# Shaping a minibinder against a PIN-family toxin

The target was the PIN-family toxin component of a Bdellovibrionales toxin-antitoxin system, possibly a single domain of it: MIRAVVDTNITVSALLFGGLPLKVVQAALSKKFIWVTSPFLIEEAERVMSSDKFGLTAHEMKTLTSPIFSIAEIVIPTQTINAIPRCPADNRVLECAVEGKCTYIVSGDRRDLLVLKKFQNVDIITARQFMDRI

The starting design was a 75-residue minibinder: EPEYPALTPEEQEKLIEQLERFLESTDFESEIERKIKAAVERAIRLYRRRGNDGLFFLVLFFANLLLFLLRQRRR

The predicted pose of the binder on its target:
């Protein structure tokens, strides 16, 4: 079974626009892959969604999004990765993928992540590339 | 490439009324289905109180997931 981290911008895009990002979430719901995440990545998604775009408090957003994150496998990274010193949030994505023994990181617009193409055994790909492989 | 159409507030409310009737008339068999149904209902209440387009998109997002799950069931 394919294991993948889906970064925050994919989750936000699915919520705001649907489309291909929504199809990634639907694939997780239908068990076409194991969606791996972490507390940091969940909190990041909730913060991005809670203030200006939806007009929700962090608590309201957490209450609404909890059913979606309930389908994900949550891991607690034990390693510290600093492969992208200028972007700590991208390092948190790498830590999650390594801890979760993922095959893929699915990223939308994380320039520093996508330019790596691969980290250890994890391929860093777009949503389009991911959907073509699953 | 947004999948969600641009709707007037009146069209948004009409769609929500249709969704509410659908939720009322449909059996939800799994725990995840019931959780997502609850998310739809909560998003509708927030949308009606505040009226912003982001909340309407949340309603659509959860509704699409719920419809997707229902279509995955065999009958």
């Amino acid at each position: 079974m394919i294991r993948a981290v889906v970064d925050t911008n994919i989750t936000v895009s699915a919520l705001l626009f649907g489309g291909l990002p929504l199809k990634v979430v639907q694939a997780a719901l239908s068990k076409k892959f194991i969606w791996v995440t972490s507390p940091f990545l969940i909190e990041e998604a909730e913060r991005v969604m809670s203030s200006d775009k939806f007009g929700l408090t962090a608590h309201e957003m957490k209450t609404l999004t909890s059913p979606i994150f309930s389908i994900a496998e949550i891991v607690i990274p034990t390693q510290t990765i600093n492969a992208i010193p200028r972007c700590p949030a991208d390092n948190r994505v790498l830590e999650c993928a390594v801890e979760g023994k993922c095959t893929y990181i699915v990223s939308g617009d994380r320039r520093d992540l996508l330019v790596l193409k691969k980290f250890q055994n994890v391929d860093i790909i777009t949503a389009r590339q991911f959907m073509d492989r699953i | 490439e947004p999948e969600y159409p641009a709707l007037t507030p009146e069209e948004q409310e009409k769609l929500i009324e249709q969704l509410e009737r659908f939720l009322e008339s449909t059996d939800f068999e799994s725990e995840i289905e019931r959780k997502i149904k609850a998310a739809v209902e909560r998003a509708i209440r927030l949308y009606r109180r505040r009226g912003n387009d982001g909340l309407f998109f949340l309603v659509l997002f959860f509704a699409n997931l719920l419809l997707f799950l229902l279509r995955q069931r065999r009958r």

The site was largely hydrophobic. The binder's third helix lay against target Leu15, Leu22, Val25, Leu29 and Ile68, while its second helix ran past target Leu64, Pro67 and Ile71. At the edges, the binder's N-terminal loop rested on target Phe17, and binder Arg50 formed a salt bridge with target Glu60.

All structures and binding outcomes here were predicted by computation, and none was measured. Each trial made one or two changes to the best binder so far, called the reference, and was compared with it.

## Along the two contact helices

The first trial put histidine in place of Gly54 and methionine in place of Phe57, early in the third helix. The glycine had only grazed target Lys53 and Phe54, and the phenylalanine had brushed target Leu15 and Leu16. Computed binding stayed about level, and the starting design remained the reference. The histidine settled against Lys53 and Phe54 and hydrogen-bonded to the Lys53 backbone, while the methionine stayed peripheral. The added contacts brought no evident benefit.

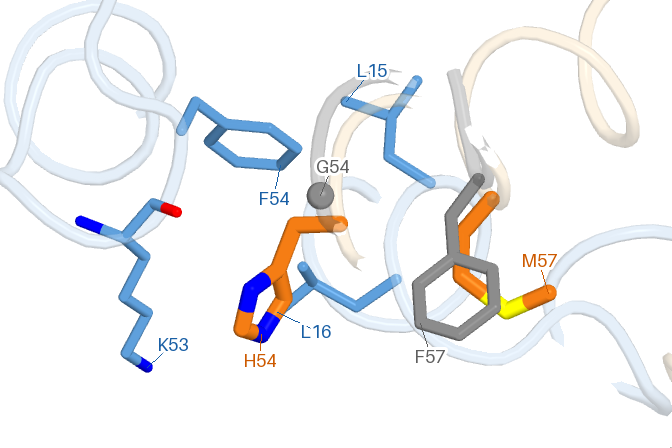
Histidine in place of Gly54 and methionine in place of Phe57, with old side chains gray, new ones orange, and target Leu15, Leu16, Lys53 and Phe54 blue. Only one of the repeated predictions is pictured each time, with dashes for its possible hydrogen bonds; some don't hold up in repeat predictions, and the text doesn't count them.

In the second helix, trial 2 placed arginine in place of Ala43, which had lightly touched target Leu64, and phenylalanine in place of Leu46, which had rested on target Leu56 and Leu64. The pair was expected to reduce affinity sharply. No reliable binding arrangement emerged. A long, charged arginine may have been hard to fit beside Leu64, but the trial did not separate the two changes.

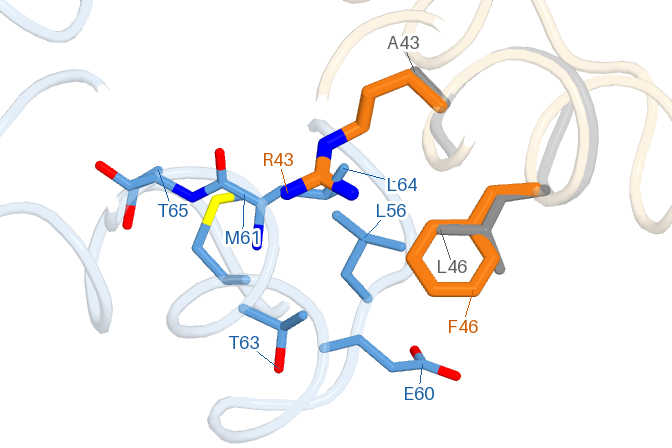
Arginine in place of Ala43 and phenylalanine in place of Leu46, laid onto the reference pose near target Leu56, Glu60 and Leu64.

Trial 3 introduced tryptophan in place of Leu65, a third-helix residue nestled among target Leu22, Val25, Leu29 and Ile68. Computed binding fell steeply, and the binder could not be placed with confidence. Tryptophan is hydrophobic, but its double ring was probably too large for this pocket.

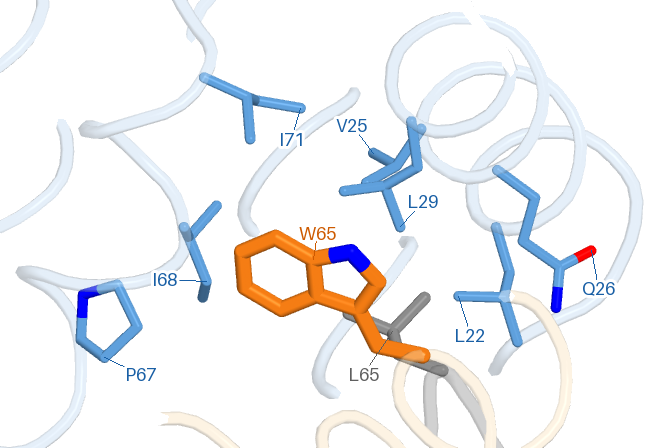
Tryptophan in place of Leu65, among target Leu22, Val25, Leu29 and Ile68.

Trial 4 used valine in place of Ile36, a second-helix residue just within reach of target Leu29 and Pro67. This variant was expected to be a weaker binder. Valine kept a faint contact with Pro67 but no longer reached Leu29, suggesting that the shorter side chain widened a gap.

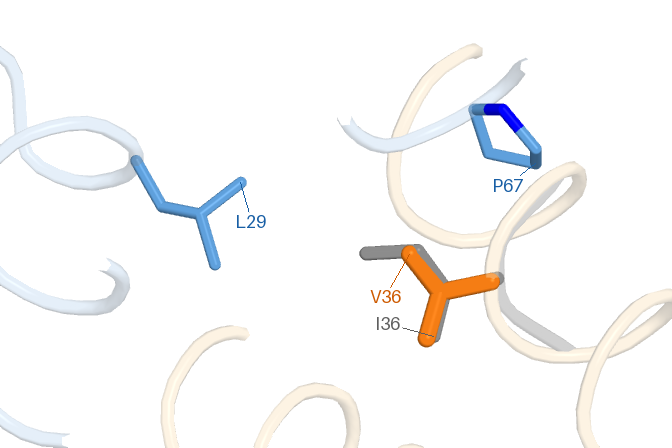
Valine in place of Ile36, beside target Leu29 and Pro67.

Farther along the third helix, trial 5 put serine in place of Phe68, whose ring had lain against target Gln26 and Ser30. Predicted affinity hardly moved. Serine retained the Gln26 contact, while binder Glu3, Leu69 and Gln72 picked up target Gly19, Leu29 and Ser30, respectively. Those contacts may have made up for the missing ring at this polar edge.

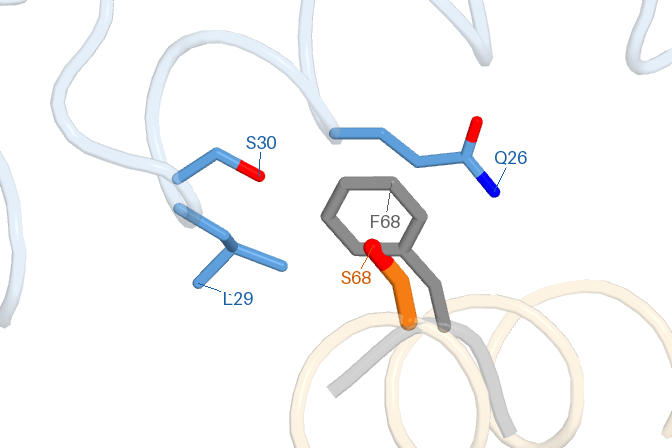
Serine in place of Phe68, near target Gln26, Leu29 and Ser30.

Trial 6 combined threonine in place of Glu3, a loop residue that skimmed target Phe17, with tyrosine in place of Leu46, the neighbor of target Leu56 and Leu64. Computed binding was essentially unchanged. Threonine made no lasting contact, while tyrosine kept both leucines and also reached target Glu60. Position 46 could evidently hold a ring, which made the arginine the likelier problem in trial 2.

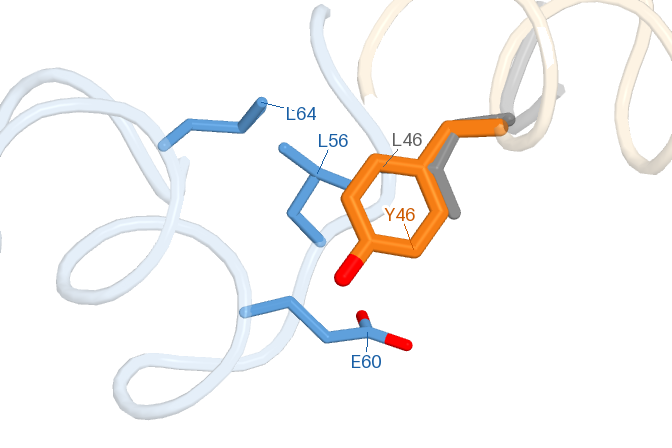
Tyrosine in place of Leu46, with target Leu56, Glu60 and Leu64.

## Around target Leu29 and Ile68

Still working from the starting design, trial 7 put lysine in place of Leu65, in the pocket lined by target Leu22, Val25, Leu29 and Ile68. The change was expected to reduce affinity greatly. The prediction gave no dependable pose, plausibly because burying a charge among nonpolar side chains is costly.

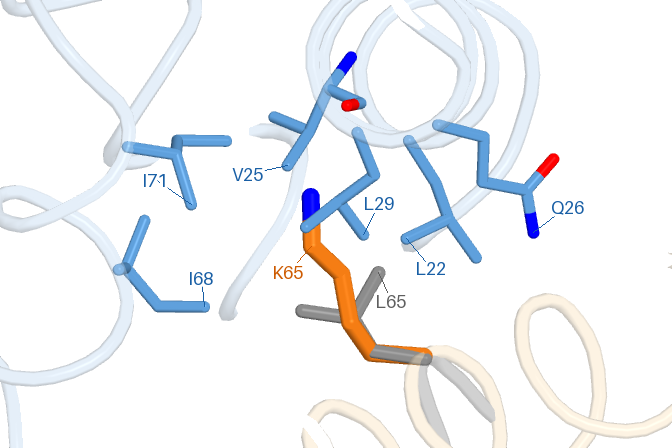
Lysine in place of Leu65, laid onto the reference pose among target Leu22, Val25, Leu29 and Ile68.

Trial 8 presented the same pocket with phenylalanine in place of Leu65. This design was expected to be a much weaker binder, and its position on the target was uncertain. Taken with the tryptophan result, it suggested that hydrophobicity was not enough: the pocket seemed to suit a branched leucine better than a rigid, flat ring.

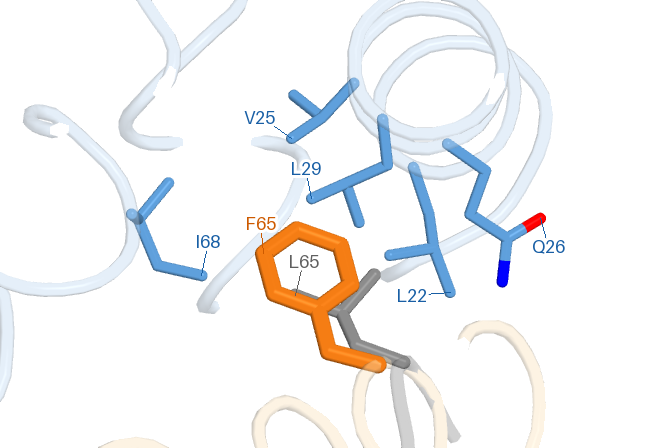
Phenylalanine in place of Leu65, surrounded by target Leu22, Val25, Gln26, Leu29 and Ile68.

Trial 9 paired glutamate in place of Ile36, which had grazed target Leu29 and Pro67, with tyrosine in place of Phe68, which had covered target Gln26 and Ser30. Computed binding went far down, leaving no trustworthy complex to inspect. A carboxylate facing a nonpolar patch was a plausible cause, although the tyrosine could also have contributed.

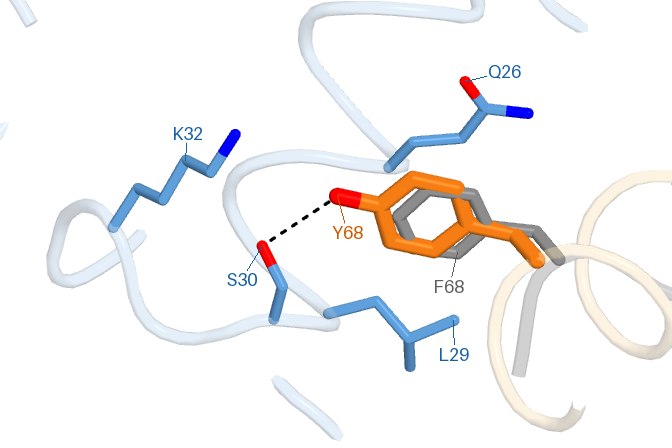
Tyrosine in place of Phe68, near target Gln26, Leu29, Ser30 and Lys32.

Trial 10 made two second-helix changes: phenylalanine in place of Ile36, with its loose hold on target Leu29 and Pro67, and glutamate in place of Arg42, which had leaned on target Thr63 and Leu64. Together they were expected to enhance affinity, and this design became the reference. The new ring sat against target Leu29, Pro67 and Ile68, the glutamate kept only Leu64, and binder Leu69 also met target Leu29. Better filling of a hydrophobic gap would fit the earlier valine result, but neither change was tested alone.

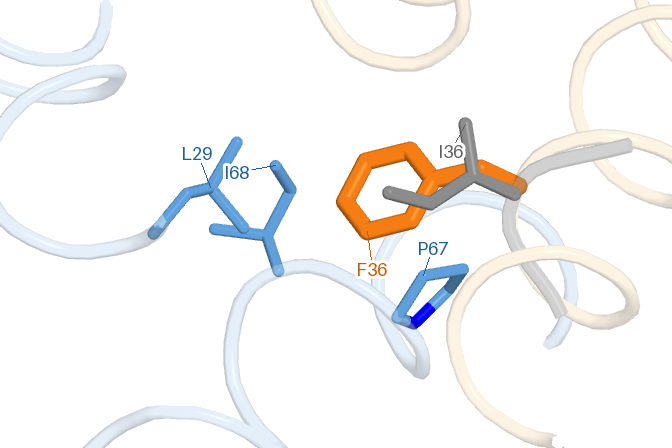
Phenylalanine in place of Ile36, against target Leu29, Pro67 and Ile68.

## The N-terminal loop and the helical face

With Phe36 and Glu42 carried forward in the binder, trial 11 put alanine in place of Glu3 and leucine in place of Phe61. The glutamate had brushed target Phe17, and the third-helix ring had spanned target Ala14, Leu15, Leu22 and Ile68. Computed binding went down. Alanine had no steady partner, and leucine reached only Leu15 and Leu22. Binder Tyr4 also lost its hydrogen bond to the target Ala14 backbone and its contacts with target Leu16 and Gly18. An underfilled pocket, a loosened loop or both could have been responsible.

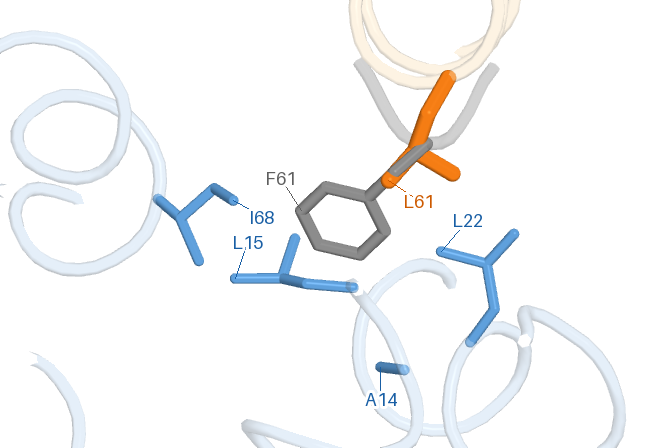
Leucine in place of Phe61, among target Ala14, Leu15, Leu22 and Ile68.

Trial 12 introduced phenylalanine in place of Ala39, a second-helix residue in light contact with target Leu64 and Pro67. A large drop in predicted affinity followed. The ring did lie on Pro67, but binder Ile32 lost target Ile71, binder Phe36 lost target Ile68, and binder Tyr4 lost its bond to target Ala14. The extra bulk probably acted as a wedge between the proteins.

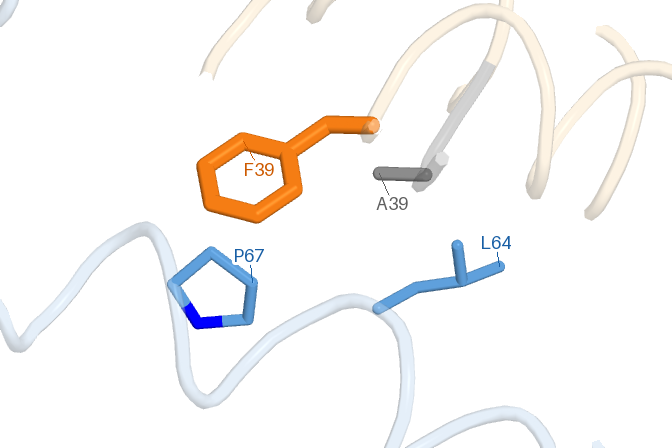
Phenylalanine in place of Ala39, beside target Leu64 and Pro67.

In trial 13 the sole change was asparagine in place of Glu3, at the fringe of target Phe17. The result was expected to be a weaker binder. Asparagine touched Phe17 just as lightly, but neighboring binder Tyr4 lost target Leu16, Phe17 and the Ala14 hydrogen bond. Position 3 may therefore have mattered through the way it set the loop.

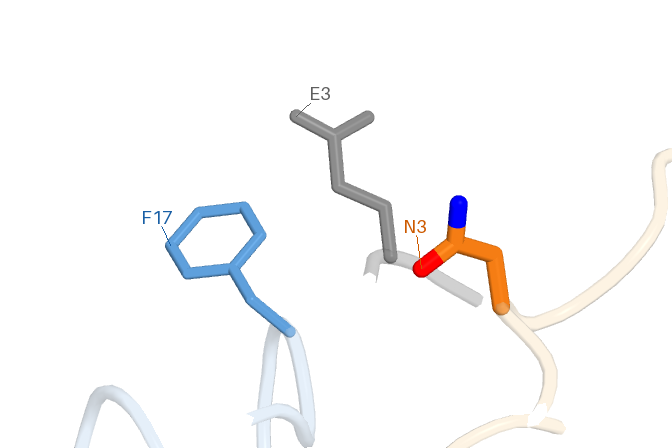
Asparagine in place of Glu3, next to target Phe17.

Trial 14 placed arginine in place of Lys35, which had rested on target Pro67, and glutamate in place of Leu55, which had met target Leu56. These changes were expected to reduce affinity. Arginine held on to Pro67, but glutamate left Leu56 and merely grazed target Phe54. Although the second helix gained some contacts, binder Phe36 lost target Ile68 and binder Leu58 lost target Leu15. Trading a hydrophobic contact for a charge seemed the likelier cause, though it was not isolated.

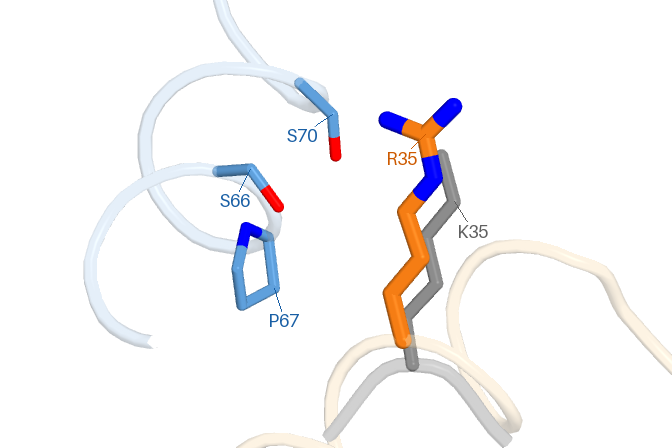
Arginine in place of Lys35, near target Ser66, Pro67 and Ser70.

Trial 15 combined isoleucine in place of Glu3, beside target Phe17, with valine in place of Leu65, which in this reference touched target Leu22, Val25 and Leu29. Computed binding declined. Isoleucine only brushed Phe17, and valine scarcely reached Leu22 and Leu29. Binder Phe36 also lost target Leu29, and the bond from binder Tyr4 to target Ala14 disappeared. Valine was probably too short for the pocket, though the loop change may have shared the blame.

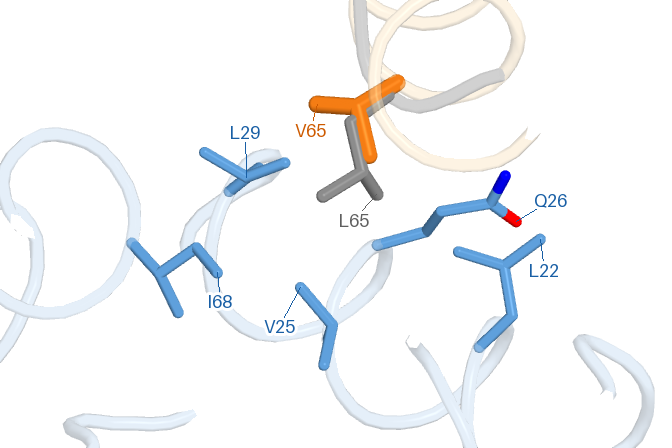
Valine in place of Leu65, among target Leu22, Val25, Leu29 and Ile68.

## The third helix's aromatic rings and the nearby loop

Trial 16 put tyrosine in place of Phe57, on the outskirts of target Leu15 and Leu16. Predicted affinity was about the same, so the reference stood. The tyrosine remained as loosely engaged as its predecessor, apparently giving its hydroxyl little to do. New second-helix contacts with target Thr63, Leu64 and Pro67 made no clear difference.

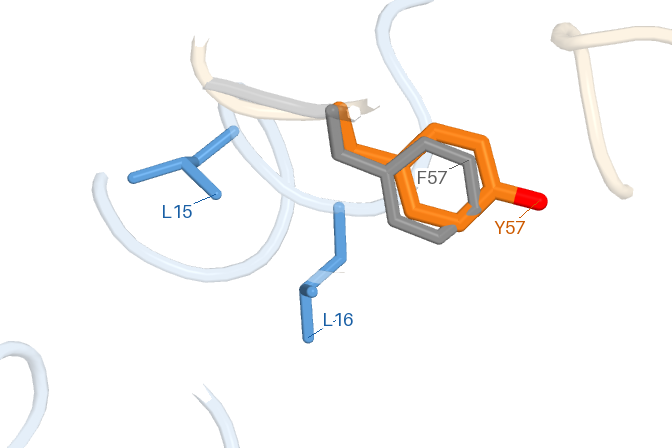
Tyrosine in place of Phe57, beside target Leu15 and Leu16.

Trial 17 used tyrosine in place of Phe62, whose ring had sat on target Leu64 and Ile68. Computed binding went up, and the variant became the reference. Tyrosine preserved those contacts, added target Pro67, and hydrogen-bonded to the backbone of Leu64 and Ile68. Elsewhere, binder Glu1 gained target Gly19 and Lys23, binder Glu3 settled on target Phe17, and binder Lys35 left Pro67. Unlike at position 57, the hydroxyl found polar partners on the target, which likely explained the gain.

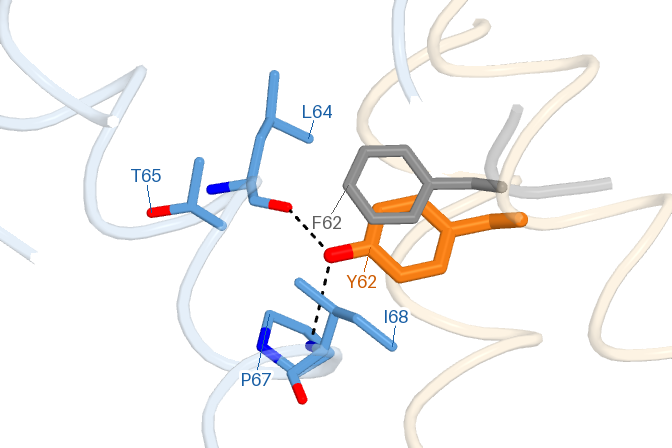
Tyrosine in place of Phe62, with target Leu64, Thr65, Pro67 and Ile68.

Building on that design, trial 18 put isoleucine in place of Phe61, the ring among target Ala14, Leu15, Leu22 and Ile68. It was expected to reduce affinity. Like leucine before it, isoleucine reached only Leu15 and Leu22. Binder Glu1 lost its new contacts and binder Tyr4 its bond to Ala14, and gains around target Leu56 and Thr63 did not compensate. The full ring seemed necessary to span this pocket, and perhaps to support the loop.

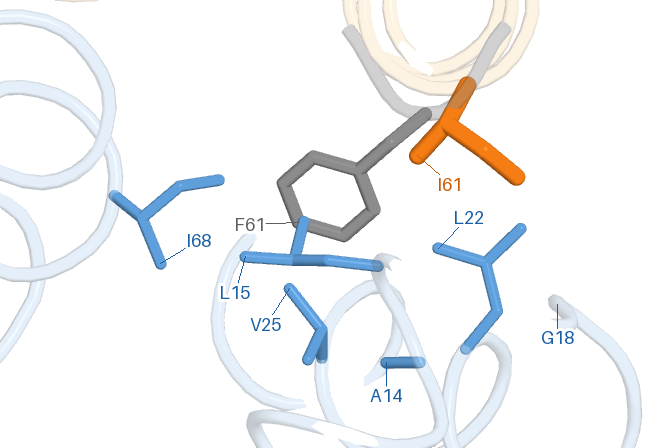
Isoleucine in place of Phe61, among target Ala14, Leu15, Leu22 and Ile68.

Trial 19 introduced methionine in place of Pro5, a loop residue with no persistent target contact. Computed binding went down. Methionine found no partner either, so direct contacts did not explain the result. Binder Phe68 gained target Leu29, but binder Glu1 and Glu3 lost their hold on target Gly19, Lys23 and Phe17. Proline's rigidity may have helped keep the loop in position.

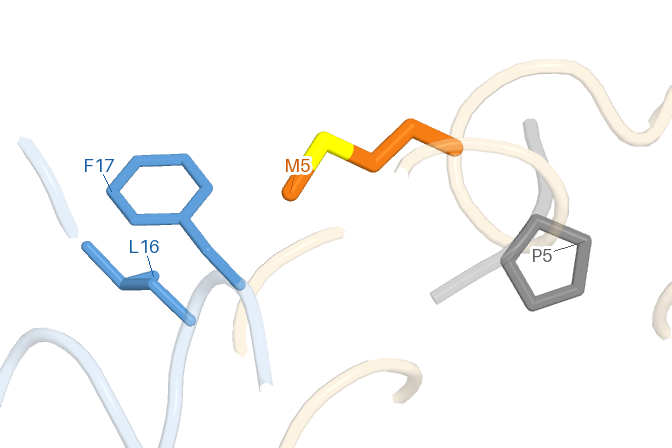
Methionine in place of Pro5, with the old binder laid onto the new pose near target Leu16 and Phe17.

## The interface as a whole

The best design came from trial 17 and was expected to be a much stronger binder than the start. It carried phenylalanine in place of Ile36, glutamate in place of Arg42 and tyrosine in place of Phe62.

Its sequence was: EPEYPALTPEEQEKLIEQLERFLESTDFESEIERKFKAAVEEAIRLYRRRGNDGLFFLVLFYANLLLFLLRQRRR

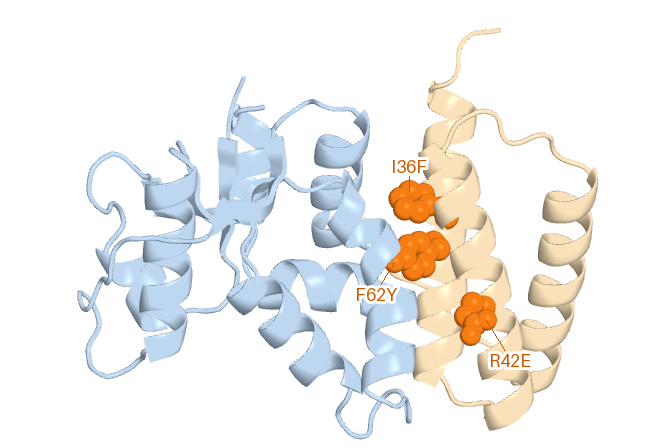
The whole final complex, with the target pale blue, the binder pale orange and the side chains that differ from the start as orange spheres.

The predictions favored a hydrophobic core with closely matched side-chain sizes. On the binder, that meant leucine at 65 for the pocket around target Leu22 and Val25, and phenylalanine at 61 to reach from target Ala14 to Ile68. Tyrosine at 62 combined ring packing with hydrogen bonds to the target backbone. Phenylalanine at 36, tested only alongside glutamate at 42, covered target Leu29, Pro67 and Ile68.

Around that core, the predictions favored keeping binder position 39 small, position 55 hydrophobic, and the loop of Glu3, Tyr4 and Pro5 intact against target Phe17. Binder positions 46, 54, 57 and 68 each tolerated a substitution without a clear gain. The changes to avoid were a ring or a charge at 65, a smaller aliphatic residue at 61 and bulk at 39. Paired trials also warned, less firmly, against shortening 65 or placing a charge at 36, 43 or 55.